# A helical minibinder against a bacterial macro domain

A loop tyrosine, flanked by an arginine and a proline, marked this site on a bacterial macro domain-containing protein. Around it lay a serine- and threonine-rich loop and helices bearing both kinds of charge. The binder had 63 residues, with two helices facing the site.

Target sequence: MCCILLCRHDKERHTVKEKRIGSATVRLLQGDITACEVDAVINVTGKTLVSYDEEDAPVPVQLDPKIWEDHDGEHPVVLTSADDIRAHHILNAPIVETTSTSGANKIRKTMRRILEEAQQNQLKTLAVPAIGSGVNRYPIERCAEILLEELSRSVHQANNSIEKVIFVLQSQKSYRIFEQVLDDYIEAERAKD

Starting binder: MSLKKEIMKIPYFFMYLYHAKKFNYYGGLLDKYDYDKKMRKAIIAKMVVADGMMETYQKLIDA

Backbone model:
Amino acid sequence: MCCILLCRHDKERHTVKEKRIGSATVRLLQGDITACEVDAVINVTGKTLVSYDEEDAPVPVQLDPKIWEDHDGEHPVVLTSADDIRAHHILNAPIVETTSTSGANKIRKTMRRILEEAQQNQLKTLAVPAIGSGVNRYPIERCAEILLEELSRSVHQANNSIEKVIFVLQSQKSYRIFEQVLDDYIEAERAKD
Amino acid sequence: MSLKKEIMKIPYFFMYLYHAKKFNYYGGLLDKYDYDKKMRKAIIAKMVVADGMMETYQKLIDA
Repeated sequence: MCCILLCRHDKERHTVKEKRIGSATVRLLQGDITACEVDAVINVTGKTLVSYDEEDAPVPVQLDPKIWEDHDGEHPVVLTSADDIRAHHILNAPIVETTSTSGANKIRKTMRRILEEAQQNQLKTLAVPAIGSGVNRYPIERCAEILLEELSRSVHQANNSIEKVIFVLQSQKSYRIFEQVLDDYIEAERAKD
Repeated sequence: MSLKKEIMKIPYFFMYLYHAKKFNYYGGLLDKYDYDKKMRKAIIAKMVVADGMMETYQKLIDA
């Protein structure tokens, strides 16, 4: 069964949540991040990006070995080619495992670095997982708030290249929560304007 | 550098663990309130505080 096209977001079953932040479109998807046709897929797992294609079985995506190189004790965000997935690139942004900063600040720093690298490489479309909800076990509400705050800051910059961001959630529960946070965020931003 | 500084890391480590236990306790409570947005927000605020306290004591340990 070659139903990879199911990543077309199932618009007929539900109202697909799509909102604007600045000049960028933000979309939510419950599905497989490796099936997104975007400029870059964000990998925060550090070593393995997995596809959940067909039978929801994890299949490892081969990663460029240069992501293992030591970069002065920091793990920089690294853009690599994507040969085995629909995206053009993989943006490898492992969460820094320093003990000297909070879980919330780790999420914020990671997202900020991702967006900085995306802007530097003129990337237009990104697929982003729920950074922090798996590794740091941080509440999805707070993860979503942090990710949206950093995205908003980035796309309001004069040098912004980003046109579309797809947040990819694995479960219906995480999708519903992220959707509510997105709605609340948009409402709050309209009140400021 | 001093022996006193190294001895003080012991209570800092236990304060870190105390706040880590609080963080995990409140994380478990969230599962009980899937449909109560106000209660979830209140619990998450406590988790944010515990997370910040963990960071504070970790910095003291690492100093």

Every structure and every effect on binding described here came from computation, not experiment. Each trial edited the best design so far, called the reference, and was compared with it.

## Contacts around the target's loops

Trial 1 changed D to E at position 51, in binder helix 2. D51 had touched the target's S102 and Y138, hydrogen-bonding to Y138 and the backbone of G103 and A104. The interface was predicted to be less stable. The variant had no reliable placement, but since the charge was preserved, the extra methylene may have spoiled the hydrogen-bond geometry.

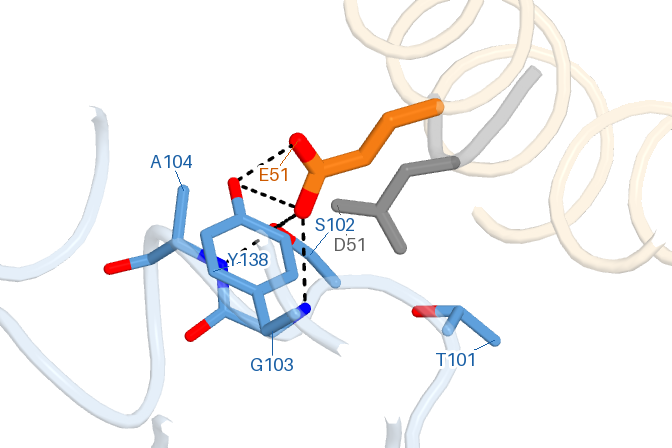
D to E at position 51 near target S102, G103, A104 and Y138, with the old side chain gray, the new one orange and target residues blue. These views use one predicted model apiece and draw its polar contacts as dashes; some don't hold up in repeat predictions, and the text doesn't count them.

Trial 2 changed R to E at position 40 and I to M at position 44, both in helix 2. R40 had formed a salt bridge with target E141, while I44 lay against P139 and E141. Interaction was strongly disfavoured in the prediction, and the pose became uncertain. An acid facing E141 could repel it, though neither edit was isolated.

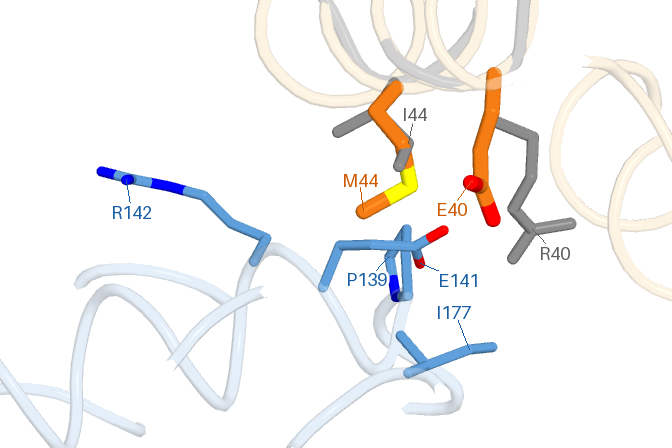
R to E at position 40 and I to M at position 44, overlaid on the earlier pose near target P139 and E141.

Trial 3 changed F to M at position 23, in helix 1, and E to K at position 55, in helix 2. F23 had rested on target Y138, and E55 on T101 and S102. The modelled complex weakened and had no dependable pose. Either losing the aromatic ring or introducing a long, positive side chain could have contributed.

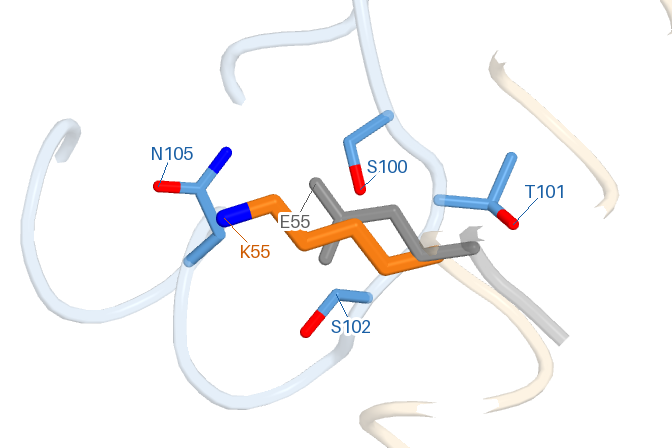
E to K at position 55 beside target S100, T101 and S102.

## Helix 1 and the surrounding surface

Trial 4 changed P to A at position 11 and N to D at position 24, two helix 1 residues without steady target contacts. The computed call was no real difference. D24 gained a backbone hydrogen bond with target R137, A11 made no lasting contact, and binder L30 lost its packing against P139. Gain and loss may have cancelled, and the starting design remained the reference.

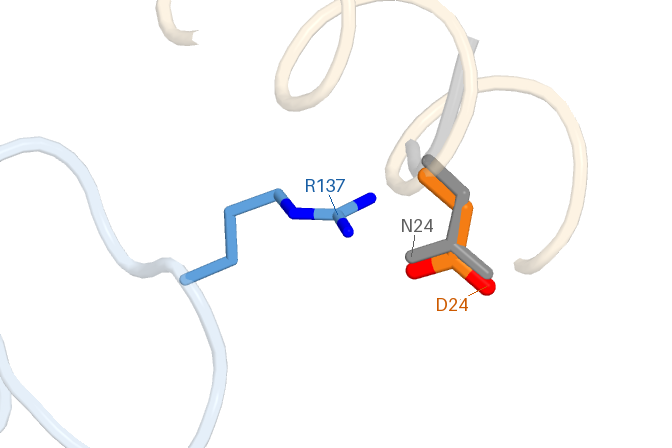
N to D at position 24 beside target R137.

Trial 5 changed G to H at position 27, another helix 1 residue with no persistent contact. Predicted binding deteriorated sharply, and the binder could not be placed with confidence. Glycine lacks a side chain, so a ring here may have crowded the nearby target loop.

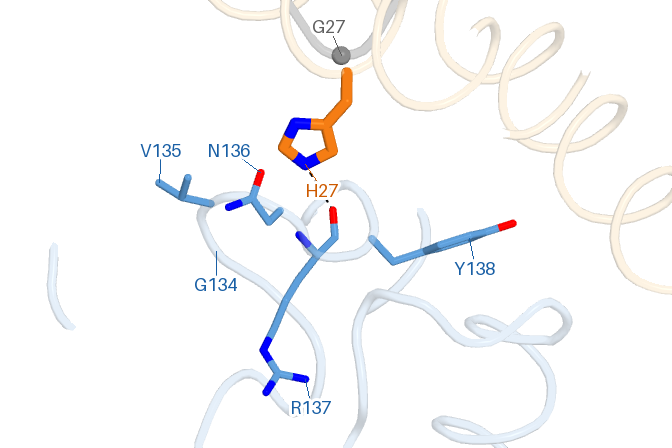
G to H at position 27 near target N136, R137 and Y138.

Trial 6 changed V to K at position 48 and K to M at position 59, both in helix 2. V48 had grazed target Y138 and R142, and K59 had lain against S100. The modelled interface was less stable, with no clear pose. A lysine near R142 would bring like charges together, although the edit at 59 could also have mattered.

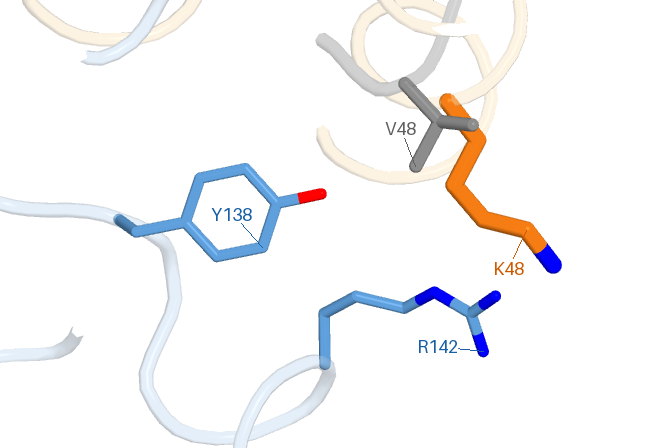
V to K at position 48 near target Y138 and R142.

Trial 7 changed F to S at position 23, the residue resting on target Y138. Under this variant, interaction was predicted to be strongly disfavoured. No trustworthy pose emerged, but small, polar serine probably could not replace the broad nonpolar surface that phenylalanine offered the tyrosine.

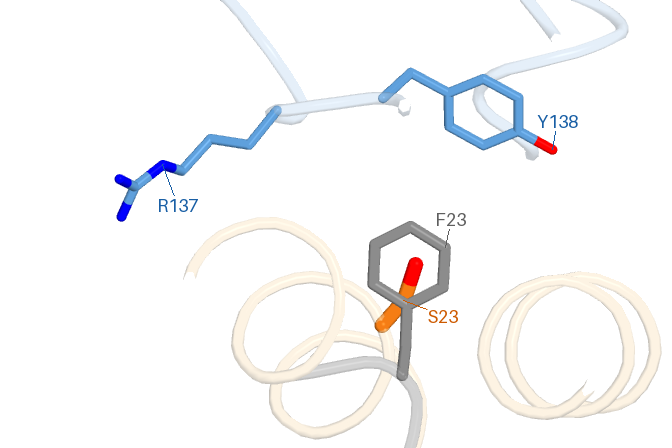
F to S at position 23 beside target R137 and Y138.

Trial 8 changed M to K at position 15, in helix 1, and Y to N at position 35, in the binder's loop. M15 had made no steady contact, and Y35 had only brushed target R176. The computed complex weakened and its arrangement was uncertain. Such sparse contacts did not explain the result.

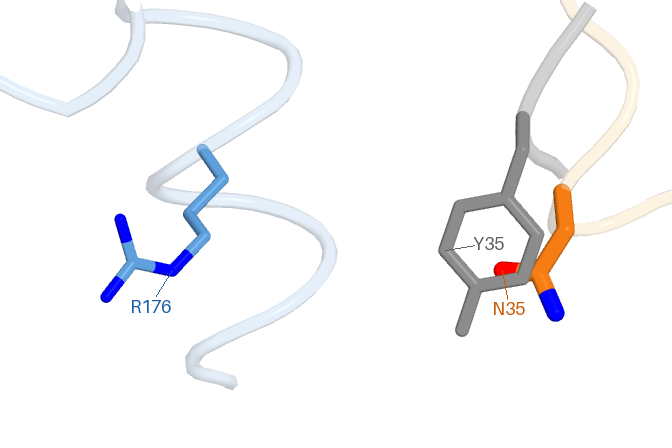
Y to N at position 35 near target R176.

Trial 9 changed F to V at position 23 and D to V at position 51. Both residues had touched target Y138, and D51 had also bonded to the loop backbone. The predicted call was much worse, without a credible pose. Valine offers neither an aromatic face nor side-chain hydrogen bonds, so both edits may have cost something.

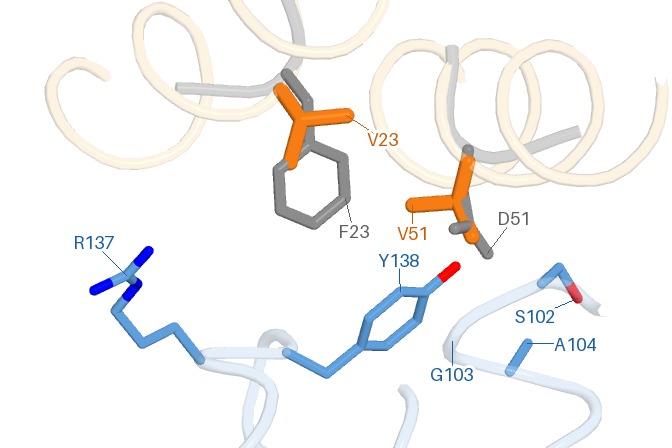
F to V at position 23 and D to V at position 51, overlaid on the earlier pose near target G103, A104 and Y138.

## The face of helix 2

Trial 10 changed R to H at position 40, the salt-bridge partner of target E141. Binding was expected to deteriorate greatly, and the pose was unresolved. Histidine is shorter than arginine and mostly uncharged at neutral pH, so it probably could not sustain the bridge.

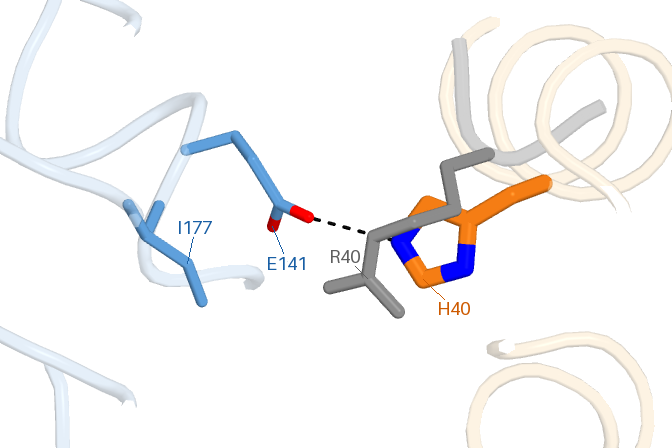
R to H at position 40 near target E141 and I177.

Trial 11 changed V to E at position 48 and T to I at position 56, both in helix 2. V48 had lightly touched target Y138 and R142, while T56 had no steady contact. The interface was predicted to be about as stable as before. E48 packed against R142 and formed a salt bridge with it, I56 found no lasting partner, and binder D34 gained a backbone hydrogen bond with R176. The added contacts left the flat result unexplained, and neither edit was kept.

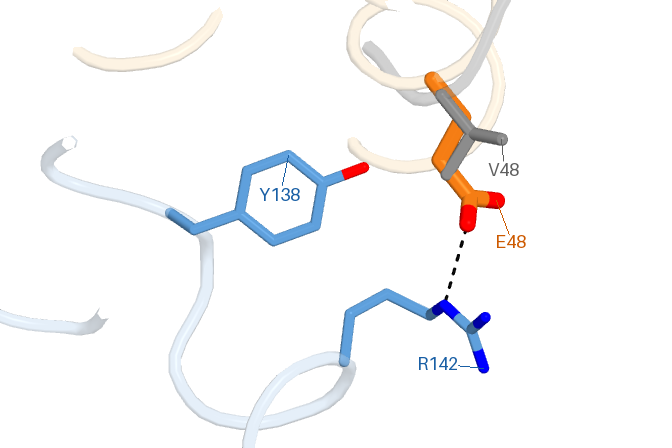
V to E at position 48 near target Y138 and R142.

Trial 12 changed D to Q at position 51, where the aspartate had bonded to target G103, A104 and Y138. Modelled interaction was strongly disfavoured, with no secure placement. Glutamine is as long as glutamate but neutral, so comparison with trial 1 suggested that both short reach and negative charge suited these backbone amides.

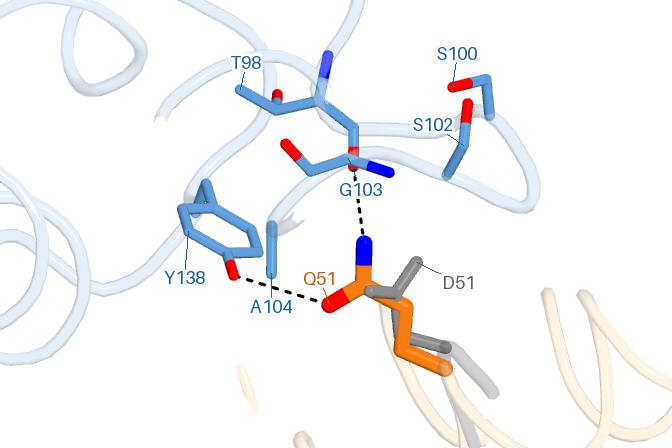
D to Q at position 51 near target S102, G103, A104 and Y138.

Trial 13 changed only V to E at position 48, on the fringe of target Y138 and R142. The predicted complex strengthened greatly, and this design became the reference. E48 lay along R142 and formed a salt bridge, while binder I44 also gained contact with R142. Pairing that arginine with an acid probably drove the gain. By comparison, isoleucine at 56 had apparently cancelled the benefit in trial 11, for reasons the contacts did not reveal.

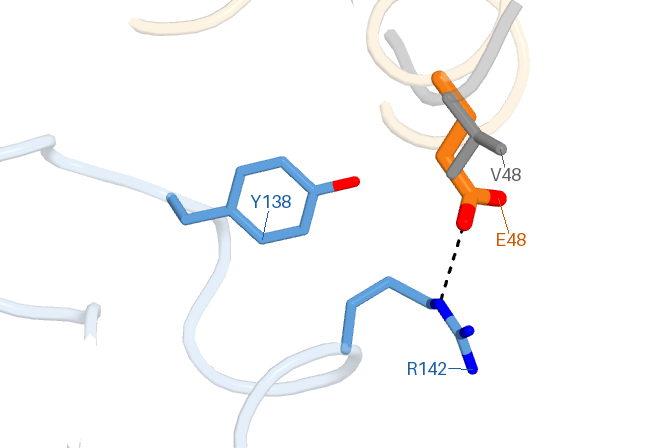
V to E at position 48 beside target Y138 and R142.

Trial 14 changed E to A at position 48, which had been packed against and salt-bridged to target R142. The computed call was far worse, and no convincing pose remained. Alanine has neither the reach nor the charge to engage R142, which supported the view that the glutamate itself mattered.

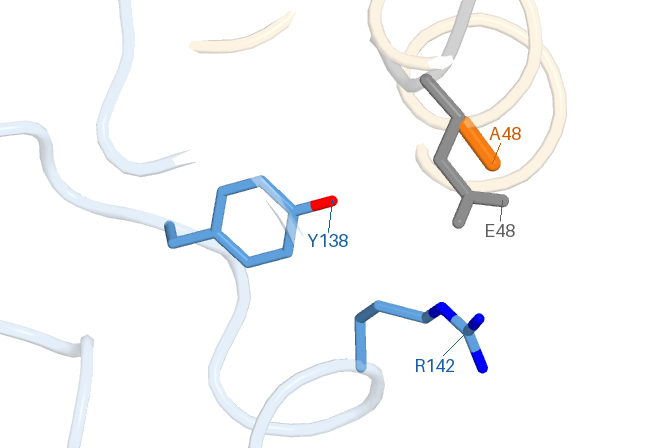
E to A at position 48 near target Y138 and R142.

## The flanks of the interface

Trial 15 changed K to R at position 37 and E to V at position 55, toward opposite ends of helix 2. K37 had formed a salt bridge with target D184, while E55 touched T101 and S102 and hydrogen-bonded to the S102 backbone. Predicted binding improved, and both edits entered the reference. R37 kept the bridge and added packing against Q180. V55 gave up the hydrogen bond but touched S100 as well as T101 and S102, and binder E48 gained a hydrogen bond to Y138. Broader packing may have helped, though neither edit could be credited alone.

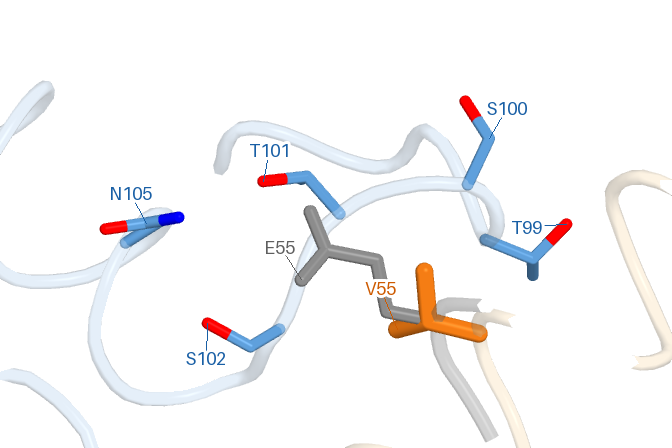
E to V at position 55 beside target S100, T101 and S102.

Trial 16 changed D to Q at position 34, in the binder's loop. D34 had packed against target K173, formed a salt bridge with it and made a backbone hydrogen bond with R176. The interface was predicted to be less stable. Q34 retained the packing and the backbone bond but lost the bridge, pointing to the missing charge as the likely cause.

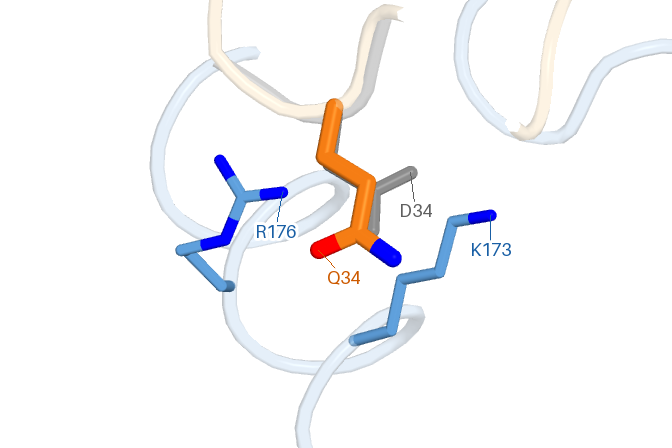
D to Q at position 34 near target K173 and R176.

Trial 17 changed R to E at position 40 and K to T at position 59. R40 had bridged to target E141 while sitting close to the like-charged K173, and K59 had only skimmed S100. Interaction was strongly disfavoured in the model, leaving the pose in doubt. Charge reversal opposite E141 was the likelier cause, consistent with trials 2 and 10, but it was not isolated.

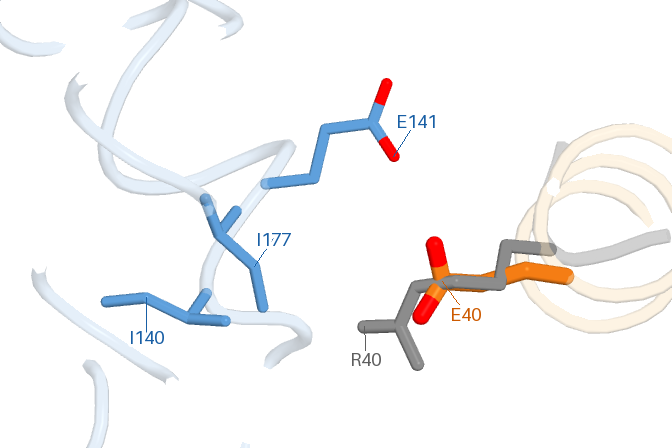
R to E at position 40 near target I140, E141 and I177.

## What the site wants from a binder

The best design came from trial 15 and carried R37, E48 and V55. It had a confidently modelled interface and was predicted to bind far better than the start.

Final binder: MSLKKEIMKIPYFFMYLYHAKKFNYYGGLLDKYDYDRKMRKAIIAKMEVADGMMVTYQKLIDA

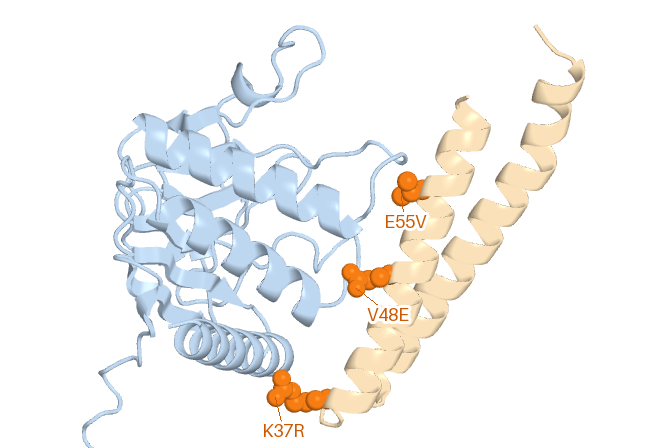
The final complex, with the target pale blue, the binder pale orange and side chains that differ from the start as orange spheres.

The predictions favoured matched charges: binder E48 against target R142, R40 against E141, and D34 against K173. At position 51 they favoured a short acid, which in the final model still bonded to the G103 backbone. They also favoured the aromatic F23 on target Y138 and a tiny residue at 27. R37 facing D184 and V55 against the serine- and threonine-rich loop were supported only as a pair. Binder L30, M47 and I44 covered P139, D31 bridged to K173, and Y35 and Q58 met R176 and T99, though none of these was tested alone.

The predictions argued against lengthening or neutralising D51, removing the charge at 34, 40 or 48, shrinking F23, adding bulk at 27, and placing isoleucine at 56 alongside E48.